# Substitutions at the interface between a minibinder and GreB

The starting design is an 83-residue minibinder that pairs its first strand with a strand of its target, transcription elongation factor GreB from Enterobacterales. Its second and third strands cover a helix near the target's N-terminus, while its own helix lies against the target's C-terminal helix.

Target sequence: MFKKLLTDDEFSRFQFFLALNPDYGEVIPETGGLRKVRWVSGGKGKRAGVRVIYFHQVKHYEIRLLLIYRKGIKDDLSPQEKAMLRLLNTRW

Starting design: MKKIKLVINSLFLREFEDGTFDILIIPTEFDKTEDGVKLNKELPYKYKYEDGKITPIGEYDSEEFKKILLEIVKDIKEFKKKQ

Computed backbone of the complex, before any changes:
Amino acid sequence: MFKKLLTDDEFSRFQFFLALNPDYGEVIPETGGLRKVRWVSGGKGKRAGVRVIYFHQVKHYEIRLLLIYRKGIKDDLSPQEKAMLRLLNTRW
Amino acid sequence: MKKIKLVINSLFLREFEDGTFDILIIPTEFDKTEDGVKLNKELPYKYKYEDGKITPIGEYDSEEFKKILLEIVKDIKEFKKKQ
């Protein structure tokens, strides 16, 4: 079970933002084009931001959300995490 | 006015100690135009991986998603063996 990091409203707002700005996230080196974005909801009860790792498949008009985590728990992805995420994305 | 259908696929995997997985994939479809983005639909697909098979455990099923998810689970298992 994934621990819920965002409310349904916060997640929906993030999805709308990303749909409008699919290339907003920074490209992560050595991942085959995965992107990292920080998202801080300005809704009720301010919360620490989250990091979202995603891929924008431009040719298919698709975004794949692959990982979300609370900022401050980890700064950078490990080489093993990058390799796993790259593998997951290649199968899409 | 150009209209683009854009899909955000949210993938959630939970692996259990016996090697089975609960899998949730939620395609969320948007219409994107110069004026903005409009939500069209969202369909949750729920699956269980067990004994080399992916079976639906929710209301919706897609042969395309089952095929992709099976390959993803196989790759996760192979990646873990090499570690």
């Amino acid at each position: 079970m994934f621990k819920k990091l965002l409310t349904d409203d916060e997640f929906s707002r993030f999805q709308f933002f990303l749909a409008l700005n699919p290339d907003y996230g920074e490209v992560i080196p050595e991942t085959g084009g995965l992107r990292k974005v920080r998202w801080v909801s300005g809704g009720k009860g301010k919360r620490a931001g989250v990091r979202v790792i995603y891929f924008h498949q431009v040719k298919h008009y698709e975004i794949r959300l692959l990982l979300i985590y609370r900022k401050g728990i980890k700064d950078d992805l490990s080489p093993q995490e990058k390799a796993m995420l790259r593998l997951l994305n290649t199968r899409w | 006015m150009k209209k683009i259908k854009l899909v955000i696929n949210s993938l959630f995997l939970r692996e259990f100690e016996d090697g089975t997985f609960d899998i949730l994939i939620i395609p969320t479809e948007f219409d994107k135009t110069e004026d903005g983005v409009k939500l069209n639909k969202e369909l949750p697909y729920k699956y269980k991986y067990e004994d080399g098979k992916i079976t639906p455990i929710g209301e919706y099923d897609s042969e395309e998603f089952k095929k992709i998810l099976l390959e993803i689970v196989k790759d996760i298992k192979e990646f873990k063996k090499k570690q």

Binder V7 and N9 join the paired strands through backbone hydrogen bonds to target Y61, I63 and L65. Nonpolar contacts flank this pairing, and binder D75 forms a salt bridge with target R91. All structures and outcomes described here are computed predictions, with no binding measurements behind them.

## Design 1: I4A

The I4A variant is predicted to bind on par with the starting design. In the first strand, isoleucine rests against target Y61, whereas alanine makes no lasting contact. New contacts from binder L6 to target E62 and I63, and from binder I8 to target A19, may compensate. I4 is retained.

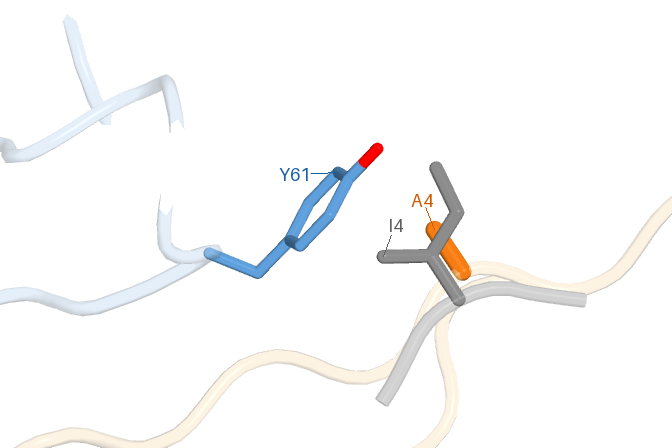
I4A beside target Y61, with the old side chain in gray, the new one in orange and the target residue in blue. Each close-up shows one of several predicted models, with close polar atoms joined by dashes; the text counts only contacts that most of the models share.

## Design 2: L39F

With L39F, binding is expected to decrease relative to the running best. Binder L39, in the third strand, leans on target F16. A rigid, larger ring may fit poorly there, but the variant cannot be placed reliably enough to tell. Leucine stays.

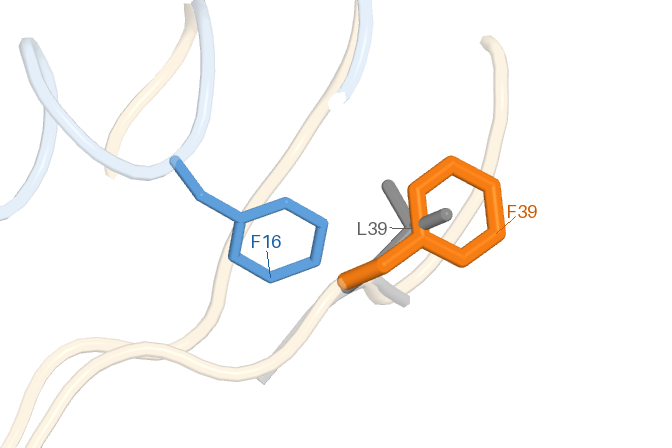
L39F with target F16.

## Design 3: F12Y+F30G+K32R+E71R

In the F12Y+F30G+K32R+E71R variant, predicted recognition of the target is far poorer than in the running best. Beforehand, binder F12 touches target F2, binder F30 covers target Q15, F16 and A19, binder K32 hydrogen-bonds to the target A19 backbone, and binder E71 grazes target R91.

The variant has no dependable binding geometry and is discarded. Glycine at position 30 removes a broad nonpolar surface and could loosen the second strand, although no single substitution can be blamed.

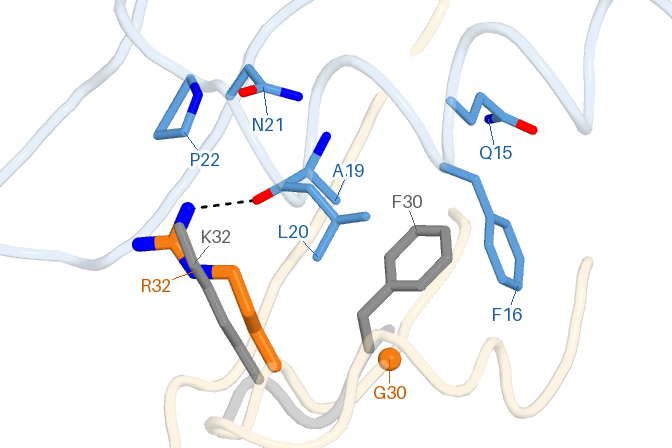
K32R and F30G with target Q15, F16, A19, L20, N21 and P22.

## Design 4: V7T

Modeling suggests that, upon V7T, the binder gains affinity for the target. Both residues make the same backbone hydrogen bonds to target Y61 and I63, so the contacts do not explain the gain. Threonine keeps the beta-branched shape that suits a strand while adding a hydroxyl. This design becomes the running best.

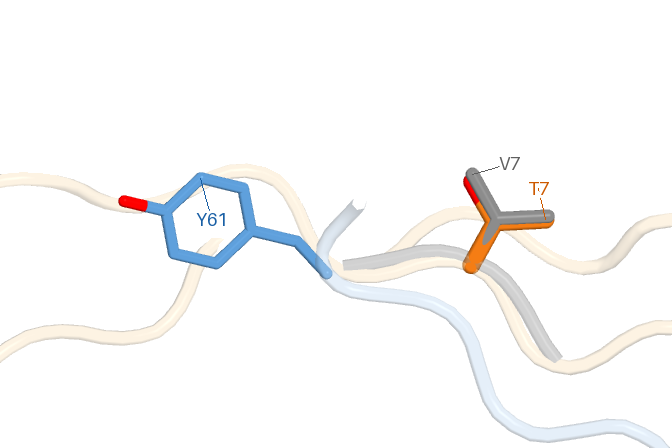
V7T with target Y61.

## Design 5: I72L

After I72L, the binder is predicted to show a large loss in affinity. In the running best, I72 projects from the binder helix onto target L88 and R91, and leucine meets the same partners. Its different branching may fit less well, but the contacts alone give no reason. The substitution is dropped.

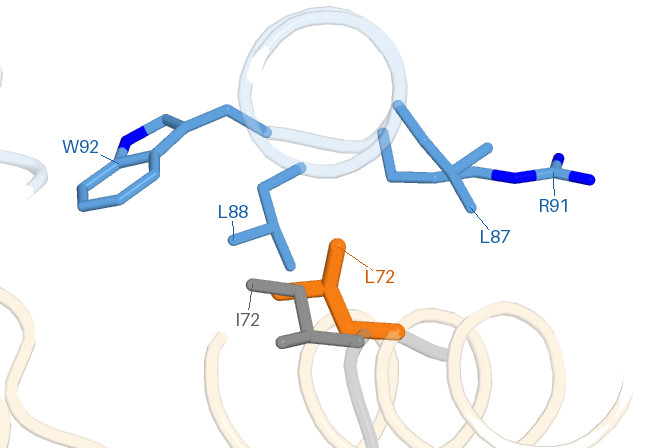
I72L with target L87, L88, R91 and W92.

## Design 6: I72M

The I72M variant is predicted to show stronger binding than the running best. Methionine keeps target L88 and R91 and also reaches target W92, which isoleucine touches in the starting design but not after V7T. Its flexible, unbranched chain may follow this surface better than isoleucine or leucine does. I72M is carried forward with V7T.

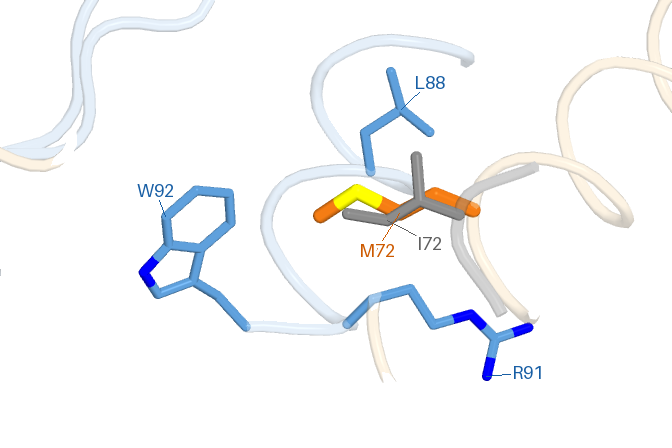
I72M with target L88, R91 and W92.

## Design 7: N9W

With N9W, binding is expected to fall below that of the running best. Tryptophan preserves its own backbone bonds to the target strand and the contact with target W92, but trades a hydrogen bond to target E62 for packing against E62 and R64. Binder S10 and L11 lose their hold on target L65, and binder I25 leaves target W92, suggesting that the bulky ring displaces its neighbors. N9 is kept.

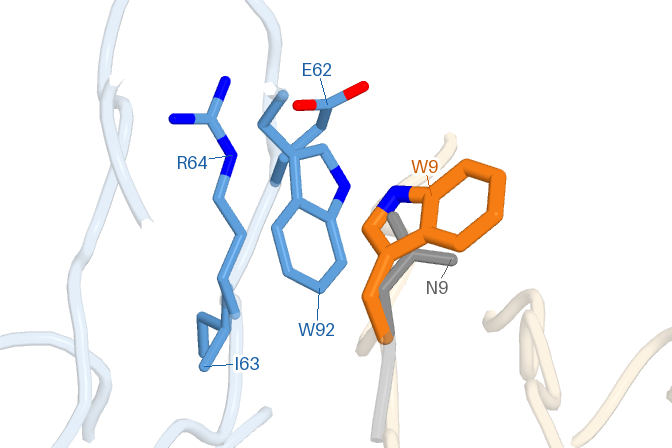
N9W with target E62, I63, R64 and W92.

## Design 8: T7V

In the T7V variant, predicted recognition is about equal to that of the running best. The backbone bonds to target Y61 and I63 persist, although binder S10 loses contact with target L65. With binder M72 present, threonine shows no clear advantage, so its earlier benefit may depend on context. T7 remains.

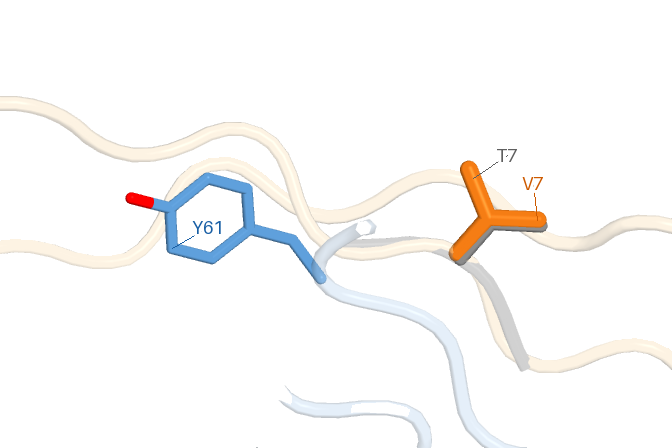
T7V with target Y61.

## Design 9: F79L

Modeling suggests that F79L costs the binder much of its affinity. Near the end of the binder helix, phenylalanine spans target Q80, A83 and M84, while leucine reaches only M84. A new salt bridge between binder E71 and target R91 apparently cannot make up for the reduced coverage. F79 stays.

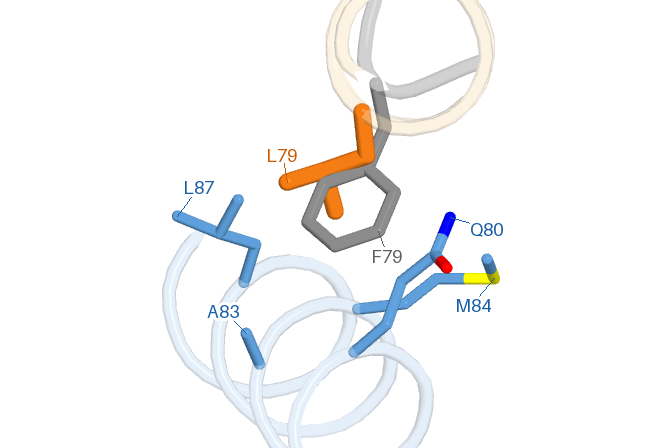
F79L with target Q80, A83, M84 and L87.

## Design 10: K32R

After K32R, the binder is expected to show a large loss in affinity. Lysine, in the second strand, hydrogen-bonds to the backbone of target A19. Arginine keeps that bond, adds one to the target L20 backbone and touches target P22, while binder M72 loses target R91. The local contacts do not explain the loss, though accommodating arginine may shift the binder. Lysine is retained.

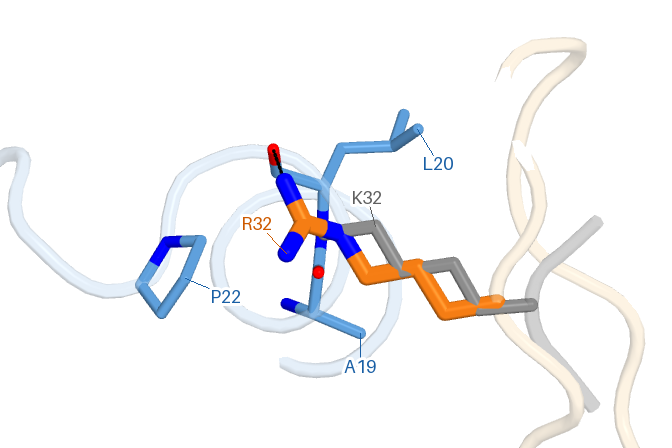
K32R with target A19, L20 and P22.

## Design 11: L11F

The L11F variant is predicted to bind far more weakly than the running best. This first-strand position keeps its backbone bond to target L65 and its contact with W92, and now reaches target L88. However, binder S10, I25 and I68 part from target L65, W92 and R91, respectively. The ring probably crowds a closely fitted region, and it is not adopted.

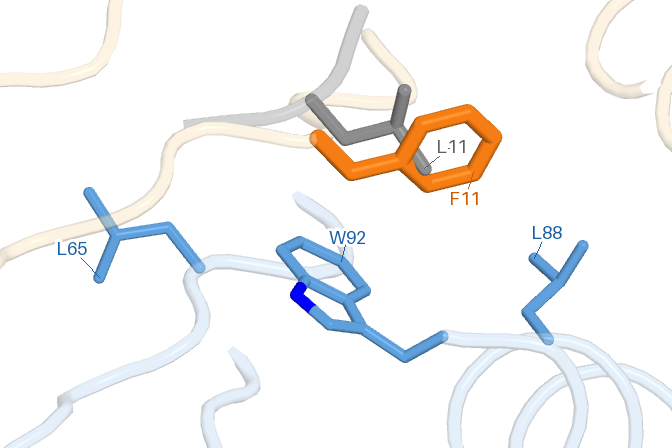
L11F with target L65, L88 and W92.

## Design 12: I4W+T28N+D75Q+F79W

With I4W+T28N+D75Q+F79W, binding is expected to decrease sharply. In the running best, binder I4 touches target Y61, binder T28 hydrogen-bonds to target Q15, binder D75 meets target L87 and R91, and binder F79 covers target Q80, A83 and M84.

Glutamine lacks the charge for the R91 salt bridge, and the tryptophans may be too large. Without a reliable placement or separate tests, these effects cannot be untangled. None of the substitutions is kept.

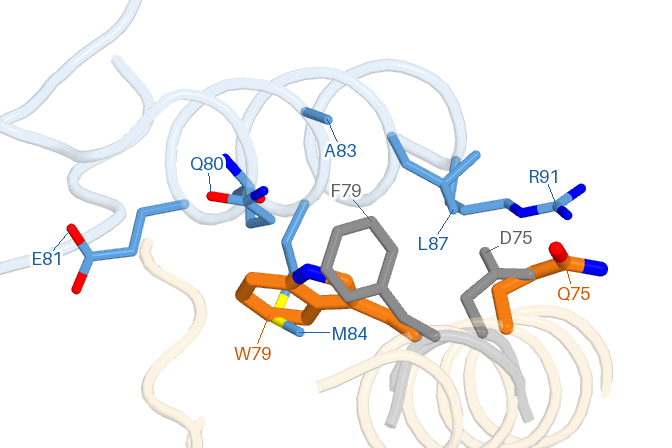
F79W and D75Q, overlaid on the earlier design's pose, with target Q80, E81, A83, M84, L87 and R91.

## Design 13: L6F+E15S+V37A+F65Y

In the L6F+E15S+V37A+F65Y variant, predicted recognition is improved over the running best. Binder L6 touches only target A19, whereas phenylalanine also reaches target P22, H56, Y61 and I63. In the third strand, V37A keeps target L20 but gives up F16 and A19. Binder positions 15 and 65 make no persistent contact before or after. Elsewhere, binder I8 gains target A19 and binder F79 loses target A83.

The ring plausibly helps by filling space between the target's helix and strands, but its contribution is not isolated. All four substitutions are carried forward.

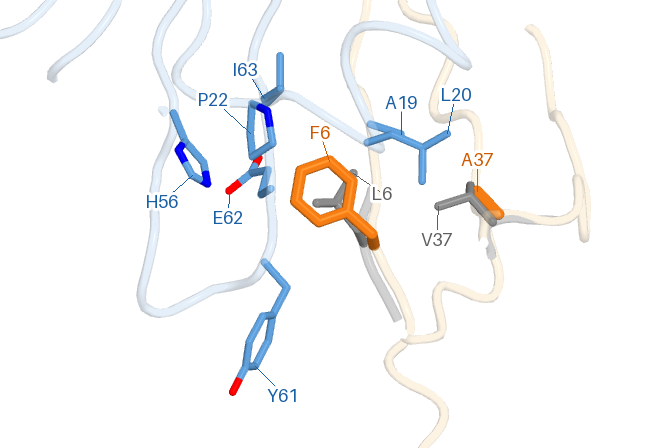
L6F and V37A with target A19, L20, P22, H56, Y61, E62 and I63.

## Design 14: I4L+S10N+M72F+Q83M

Modeling suggests that, upon I4L+S10N+M72F+Q83M, affinity drops steeply. Beforehand, binder I4 and S10 contact target Y61 and L65, respectively, binder M72 lies against target L88, R91 and W92, and binder Q83 brushes target Q80. The variant's position on the target is uncertain. A rigid ring at position 72 may fit badly, but the other changes could also be responsible. The running best stands.

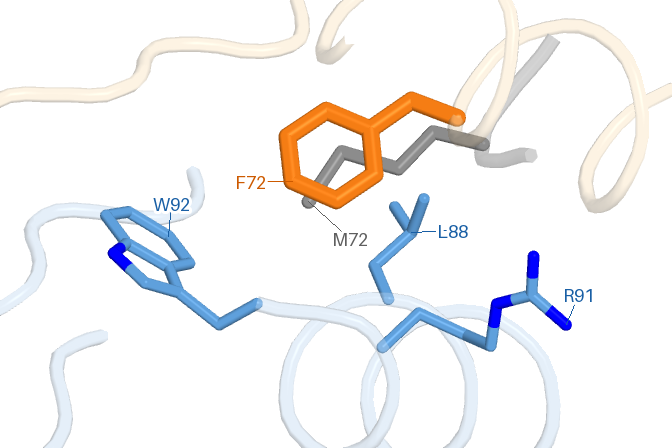
M72F with target L88, R91 and W92.

## Design 15: D22S

After D22S, predicted affinity is level with the running best. Neither residue at this second-strand position steadily engages the target, which probably explains why removing the charge matters little. D22 is kept.

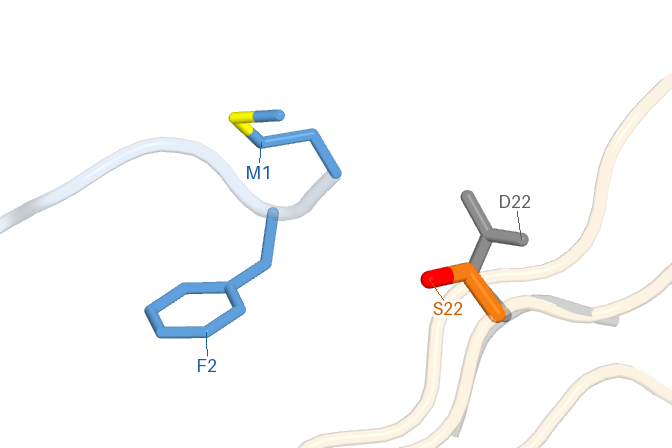
D22S with target M1 and F2.

## Design 16: T28V

The T28V variant is expected to bind far more weakly than the running best. In the second strand, threonine both rests against target Q15 and hydrogen-bonds to it, while valine makes only glancing contact. Because the two are similar in shape, the missing hydroxyl is the likely cause. T28 stays.

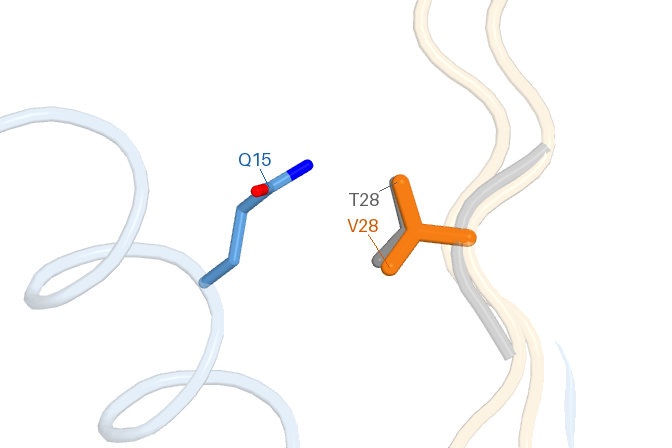
T28V with target Q15.

## The final design and what GreB favors

The overall best is design 13, which carries L6F+V7T+E15S+V37A+F65Y+I72M. It is predicted to bind far better than the starting design, through a confidently modeled interface.

Final sequence: MKKIKFTINSLFLRSFEDGTFDILIIPTEFDKTEDGAKLNKELPYKYKYEDGKITPIGEYDSEEYKKILLEMVKDIKEFKKKQ

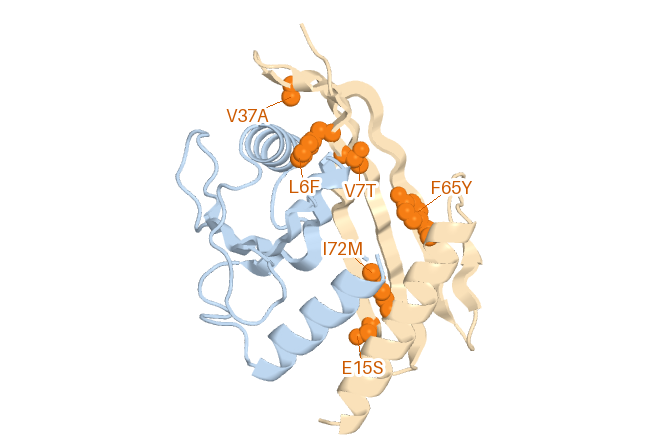
The final complex, with the target in pale blue, the binder in pale orange and side chains that differ from the start as orange spheres.

The predictions favor a binder strand whose positions 7, 9 and 11 pair with the backbone of target Y61, I63 and L65. Threonine or valine serves at position 7, while asparagine at 9 and leucine at 11 fare better than the aromatic replacements tried. Phenylalanine at 6 appears to suit the surface between target A19 and Y61, though it is tested only in combination.

Against the target's N-terminal helix, the models favor a hydroxyl at binder position 28 for target Q15, lysine at 32 and leucine at 39, with binder F30 supplying broad contact. Against the C-terminal helix, they favor flexible methionine at binder position 72 and phenylalanine at 79, with binder D75 keeping its salt bridge to target R91. Binder positions 4 and 22 tolerate smaller residues.

The predictions argue against aromatic bulk at binder positions 9, 11 and 39, valine at 28, arginine at 32, and leucine at 72 or 79. Extra contacts at one position tend not to help when the binder loses its fit around target R91 and W92.